Designing a nanobody against a Sinorhizobium BON domain protein

How can a binder grip a surface where oily side chains lie among charged ones? The target, a BON domain-containing protein from Sinorhizobium, offers a largely helical site with leucine and isoleucine beside acidic and basic residues. Covering the nonpolar groups can pay, but charges cut off from water need partners.

Target sequence: MILVTHDPSRQNCQGSDSASLIASVRCAIASEVPFDVTNLSYRVLGDSIVIEGNVVKRSDAELIHRIAEDIAGQGRVIMRVGGINH

Starting nanobody: EVQLVESGGGLVQAGGSLRLSCAASGRTFSIYAMGWFRQAPGKERTFVARIFWKAGITYYADSVKGRFTISRDNAKNTVYLQMNSLKPEDTAIYYCAARSYGYGYSPQDYWGQGTQVTVSS

A model of the two together, with the target as the first chain:
Amino acid sequence: MILVTHDPSRQNCQGSDSASLIASVRCAIASEVPFDVTNLSYRVLGDSIVIEGNVVKRSDAELIHRIAEDIAGQGRVIMRVGGINH
Amino acid sequence: EVQLVESGGGLVQAGGSLRLSCAASGRTFSIYAMGWFRQAPGKERTFVARIFWKAGITYYADSVKGRFTISRDNAKNTVYLQMNSLKPEDTAIYYCAARSYGYGYSPQDYWGQGTQVTVSS
């Protein structure tokens, strides 16, 4: 998709102009979840996106995972979050 | 807790246009995405389009790219599907869906009752 080069004034999403899958996933997670995700990092590993960081609640990790899969594709998200069972 | 009401379906000739609307009510502040799915007679329900509530990022099935546009009016808690260049293959019941989260609970999906779109040749 051709990027729309806007400079949004909002704090939660900078990546509306991105052709990058990672930027879309980061933007959606940062904008949509009701908790702080600024400690998460995102990288590509093969055909998958790896999300790393700390998440206290399993339900919060489940929401992050679902949003990322809605963008990246089912089975293409690896959650490597600390302190929580996987 | 979330209610979805679709409108805008109907009969249209091939090559025509139609705009669907889906109004959300109830616990709408927890919606993080809305979208459209469709089900043709005798087939499984398939994805059409999705929009994320705050980020505004859109995603389309390959079969509708370039012809359909999803959009959102935040003030009205409503999503729209603008369908252009309609084909008989687009004939289906179109369902609005919303993805939501509880107070720390797992994500939940909500569905509308569907609106019929019929594209005649």

All structures and binding changes here are computed predictions rather than measurements. Residues are numbered sequentially along each chain, without an antibody numbering scheme. Each trial makes one replacement in the binder and is compared with the current lead, initially the starting nanobody.

1. True or false: Y32N would boost the binder's affinity for the target. False; predicted affinity drops sharply. In CDR1, the binder's Y32 rests against the target's E32, L63 and I67. With asparagine there, the binder cannot be placed reliably. The short polar side chain probably cannot cover the nonpolar patch as the ring does.

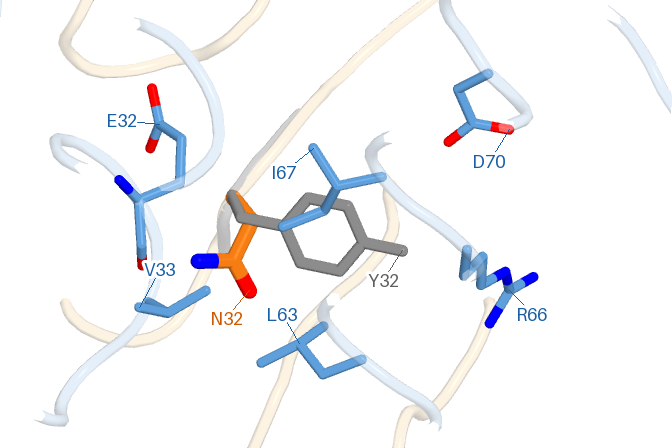
Y32N overlaid on the earlier pose, with the old side chain gray, the new one orange, and target residues including E32, L63 and I67 blue. Throughout, dashed lines are the polar contacts of just the one model drawn; the discussion ignores those that don't recur across predictions.

2. Is Y101I worth making? Probably not; binding is predicted to fall. The binder's Y101, in CDR3, lies against the target's P34 and L63, whereas the isoleucine variant has no dependable pose. Isoleucine is also hydrophobic, so the ring's flat shape or reach may be what matters.

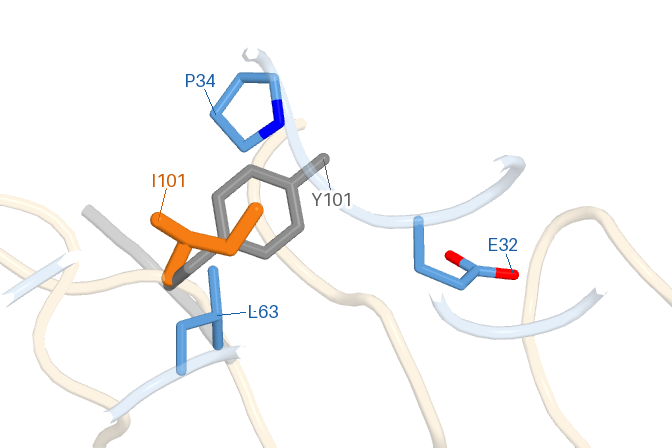
Y101I beside the target's E32, P34 and L63.

3. In what direction, if any, would G104A move binding? In neither; predicted binding stays about where it is. The backbone of the binder's G104, in CDR3, hydrogen-bonds to the target's S59, while alanine only grazes that residue. The bond seems to contribute little in this design.

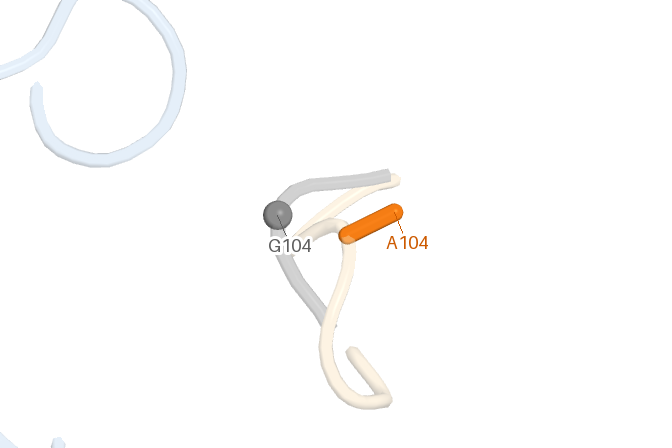
G104A with the old binder overlaid on the new pose and no target residue near enough to draw.

4. Does G104S undermine what the current lead already does well? No, it keeps pace in predicted binding. Serine retains glycine's backbone hydrogen bond to the target's S59, and its hydroxyl finds no partner on the target. The position appears to tolerate a small side chain.

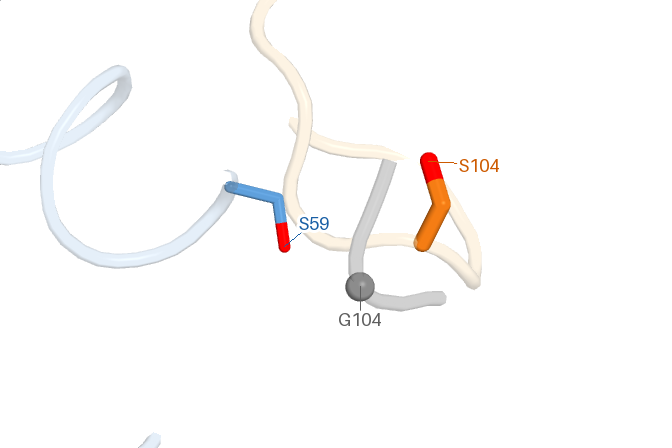
G104S beside the target's S59.

5. True or false: Y101E would raise affinity. False; modelled affinity goes down. Tyrosine's packing on the target's P34 and L63 gives way to an uncertain pose. A carboxylate is a poor match for those nonpolar residues, but since uncharged isoleucine also falls short, losing the ring may be explanation enough.

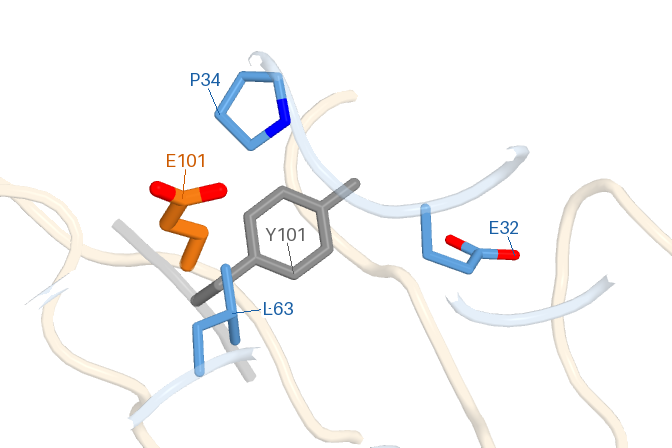
Y101E near the target's E32, P34 and L63.

6. Would Y32H be worthwhile? Probably not; weaker binding is expected. Histidine keeps a ring where tyrosine meets the target's E32, L63 and I67, yet no reliable pose emerges. The loss is milder than with asparagine, which suggests that a smaller, more polar ring is only a partial substitute.

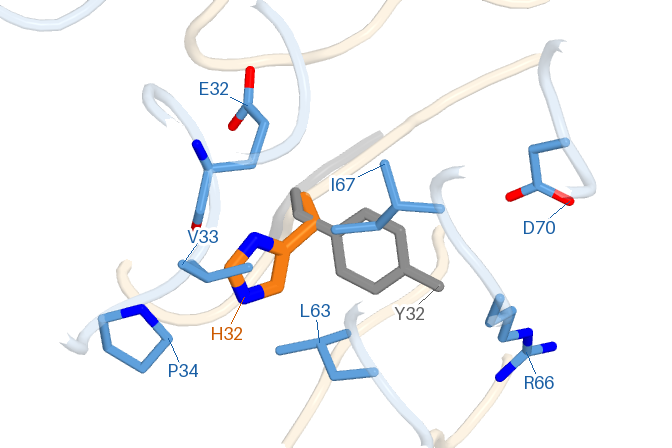
Y32H overlaid on the earlier pose, near the target's E32, L63 and I67.

7. Which way, if at all, would F52E move binding? Steeply downward, in the prediction. The binder's F52, in CDR2, nestles against the target's A28, E32, I67 and I71; with glutamate, the binder's placement is uncertain. The replacement would put a negative charge on a mostly nonpolar patch near the target's acidic E32 and D70, a likely double penalty.

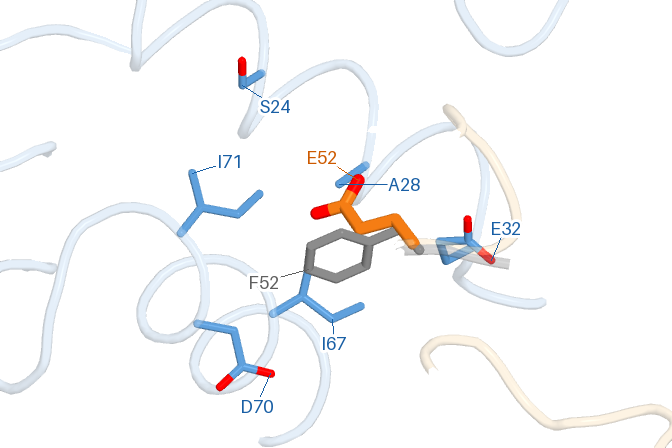
F52E overlaid on the earlier pose, among the target's A28, E32, I67, D70 and I71.

8. Does F52R undercut the current lead's hold on the target? Yes, it weakens predicted binding, though less than glutamate does. Phenylalanine's contacts again give way to an unreliable pose. A positive charge may suit the nearby acids better, but neither charged residue seems able to replace the ring against the target's I67 and I71.

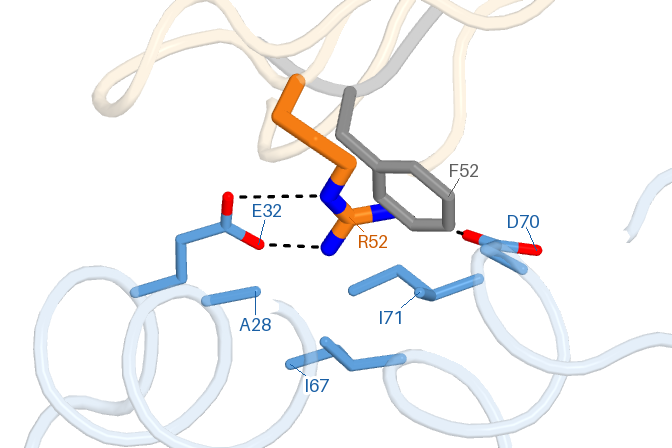
F52R near the target's A28, E32, I67, D70 and I71.

9. True or false: I57L would increase affinity. True; predicted affinity rises greatly. The binder's I57, in CDR2, touches the target's S24, while leucine reaches both S24 and C13. Elsewhere, the binder's R50 gains a salt bridge to the target's D70. Leucine branches farther from the backbone, which may fit this spot better and let the neighbouring residues settle. This variant becomes the current lead.

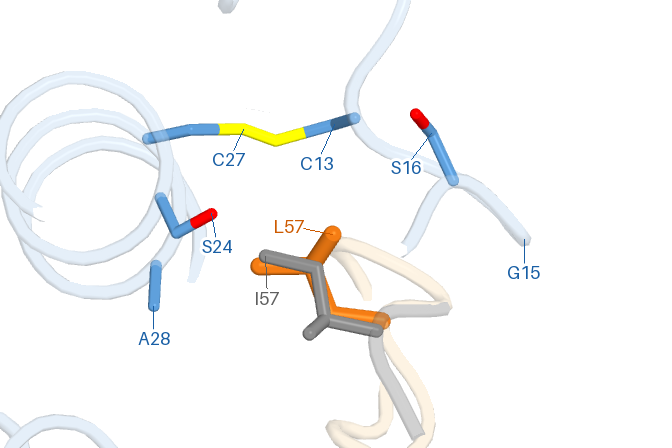
I57L near the target's C13, S24, C27 and A28.

10. Is K54Y worth adopting? Probably not; a loss of binding is predicted. The binder's K54, in CDR2, packs on the target's S31 and E32 and hydrogen-bonds to E32 through its backbone. Tyrosine keeps all this and also touches the target's H6, but the salt bridge from binder R50 to target D70 disappears. That loss, or removing a positive charge near E32, may outweigh the added contact.

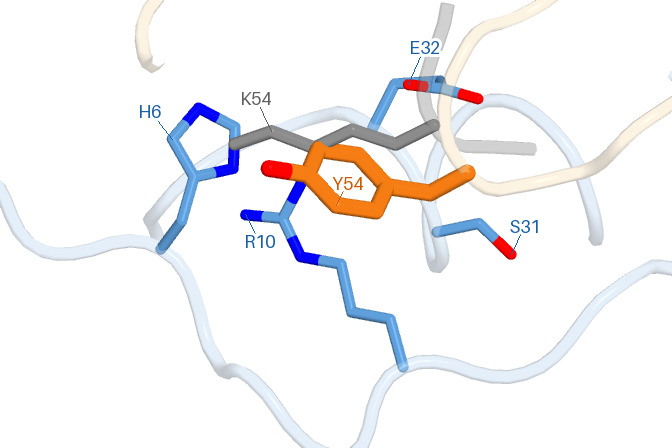
K54Y beside the target's H6, R10, S31 and E32.

11. Where, if anywhere, would A55S take binding? Downward, as computed. Serine preserves the backbone hydrogen bond from the binder's A55, in CDR2, to the target's E32 and adds a second bond to that residue. The binder's R99 also gains contact with the target's R66. These contacts do not explain the decline, though shedding water from a hydroxyl can cost more than its new bond repays.

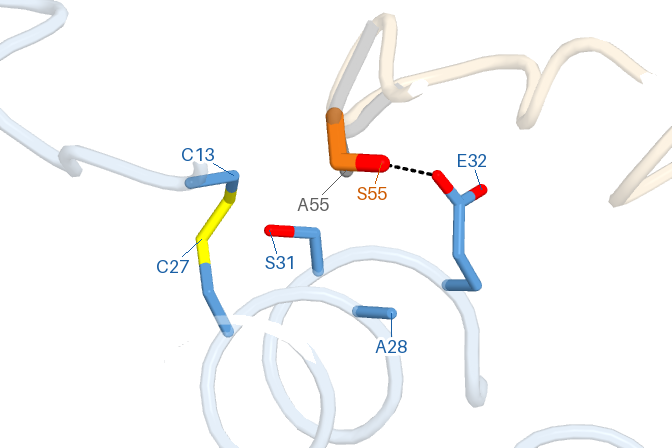
A55S near the target's C13, A28, S31 and E32.

12. Does Y101L undermine the current lead's strengths? Yes, severely, according to predicted binding. In this lead the binder's Y101 rests on the target's L63, and substituting leucine leaves no trustworthy pose. As with isoleucine, a branched hydrocarbon seems unable to stand in for the ring.

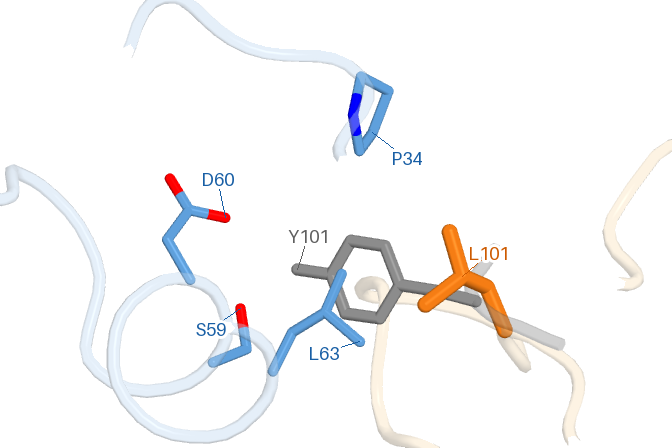
Y101L near the target's P34, S59, D60 and L63.

13. True or false: R50N would improve affinity. False; affinity is expected to decline. The binder's R50, in CDR2, packs against the target's D70, forms a salt bridge with it and hydrogen-bonds to its backbone. Asparagine makes no lasting contact with the target, and the pose shifts. Arginine's length and charge probably both help to anchor the binder.

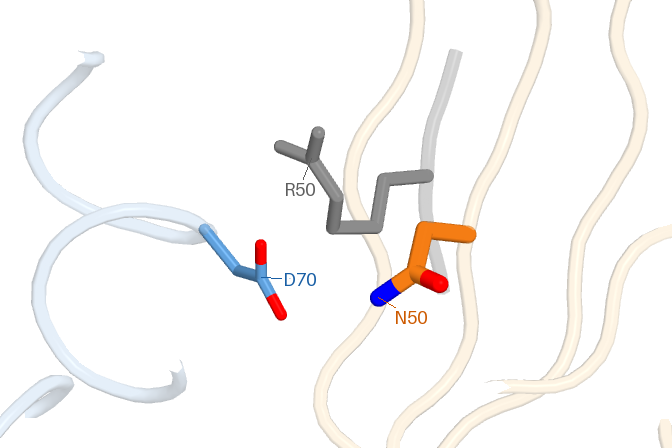
R50N with the target's D70.

14. Would Y101M pay off? Probably not; a large fall in binding is predicted. Tyrosine's contact with the target's L63 again gives way to an uncertain pose. Even a flexible nonpolar chain falls short, strengthening the inference that this spot needs tyrosine's broad, rigid shape, and possibly its hydroxyl.

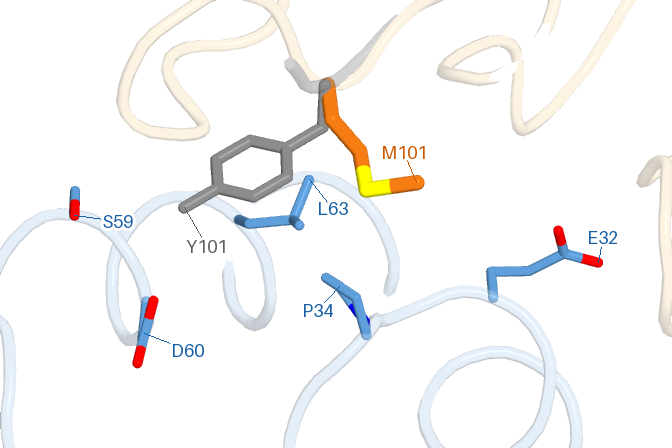
Y101M near the target's P34, S59, D60 and L63.

15. In which direction, if either, would G104D shift binding? Upward, in the prediction. In the current lead, the binder's G104 has no consistent target contact. Aspartate makes backbone hydrogen bonds to the target's K57 and S59, and binder R99 gains contact with target R66. Alanine and serine changed little in the earlier lead, so a negative charge near K57 may help position the loop, although no salt bridge appears. This variant, carrying I57L too, becomes the current lead.

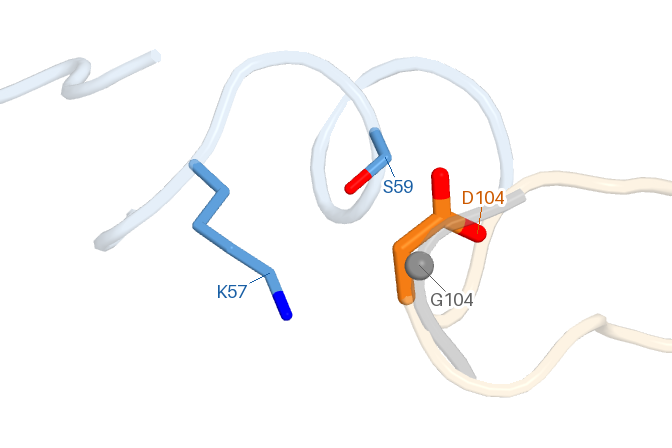
G104D beside the target's K57 and S59.

16. Does K54R undermine what the current lead does well? No, predicted binding holds about level. Arginine keeps lysine's packing on the target's S31 and E32 and its backbone bond to E32, and adds a salt bridge to E32. That bridge brings no clear benefit, perhaps because water competes for both charges. The lead keeps its lysine.

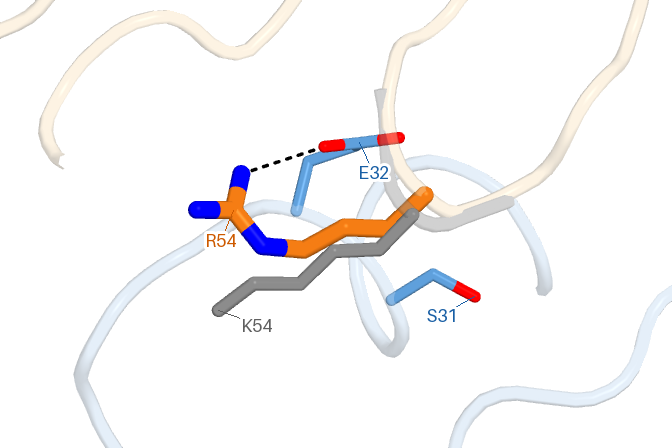
K54R beside the target's S31 and E32.

The best design overall carries I57L and G104D. It is predicted to bind far better than the starting nanobody, with a confidently modelled interface.

Final sequence: EVQLVESGGGLVQAGGSLRLSCAASGRTFSIYAMGWFRQAPGKERTFVARIFWKAGLTYYADSVKGRFTISRDNAKNTVYLQMNSLKPEDTAIYYCAARSYGYDYSPQDYWGQGTQVTVSS

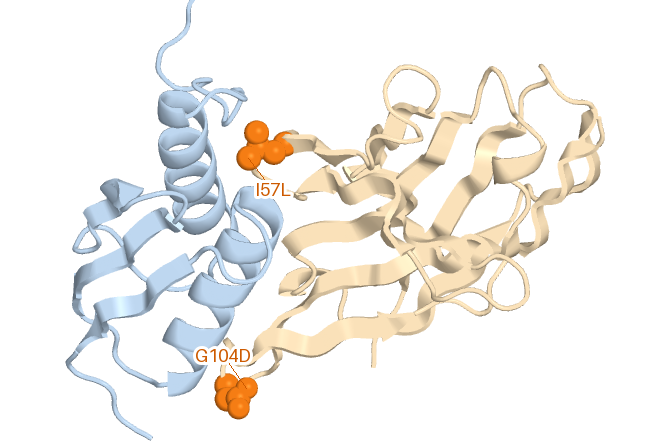
The whole final complex, with the target pale blue, the binder pale orange, and the side chains changed by I57L and G104D as orange spheres.

What does this target want from a binder? The predictions favor aromatic rings over its nonpolar surface: binder Y32 on target L63 and I67, binder F52 on target I67 and I71, and binder Y101 on target P34 and L63. At the margins, they favor leucine at binder position 57, against target C13 and S24, and aspartate at binder position 104, beside target K57 and S59.

They also favor keeping the binder's R50 paired with the target's D70, lysine or arginine at binder position 54, and alanine at 55. The backbone of binder residues 53 to 55 bonds to the target's E32. Salt bridges from binder R99 to target D70 and from binder D109 to target R66 persist, though no trial tests them.

The predictions argue against exchanging the three rings for the smaller polar, charged or aliphatic residues tried here, and against asparagine at binder position 50, tyrosine at 54 or serine at 55. An extra contact or hydrogen bond does not by itself mean stronger predicted binding.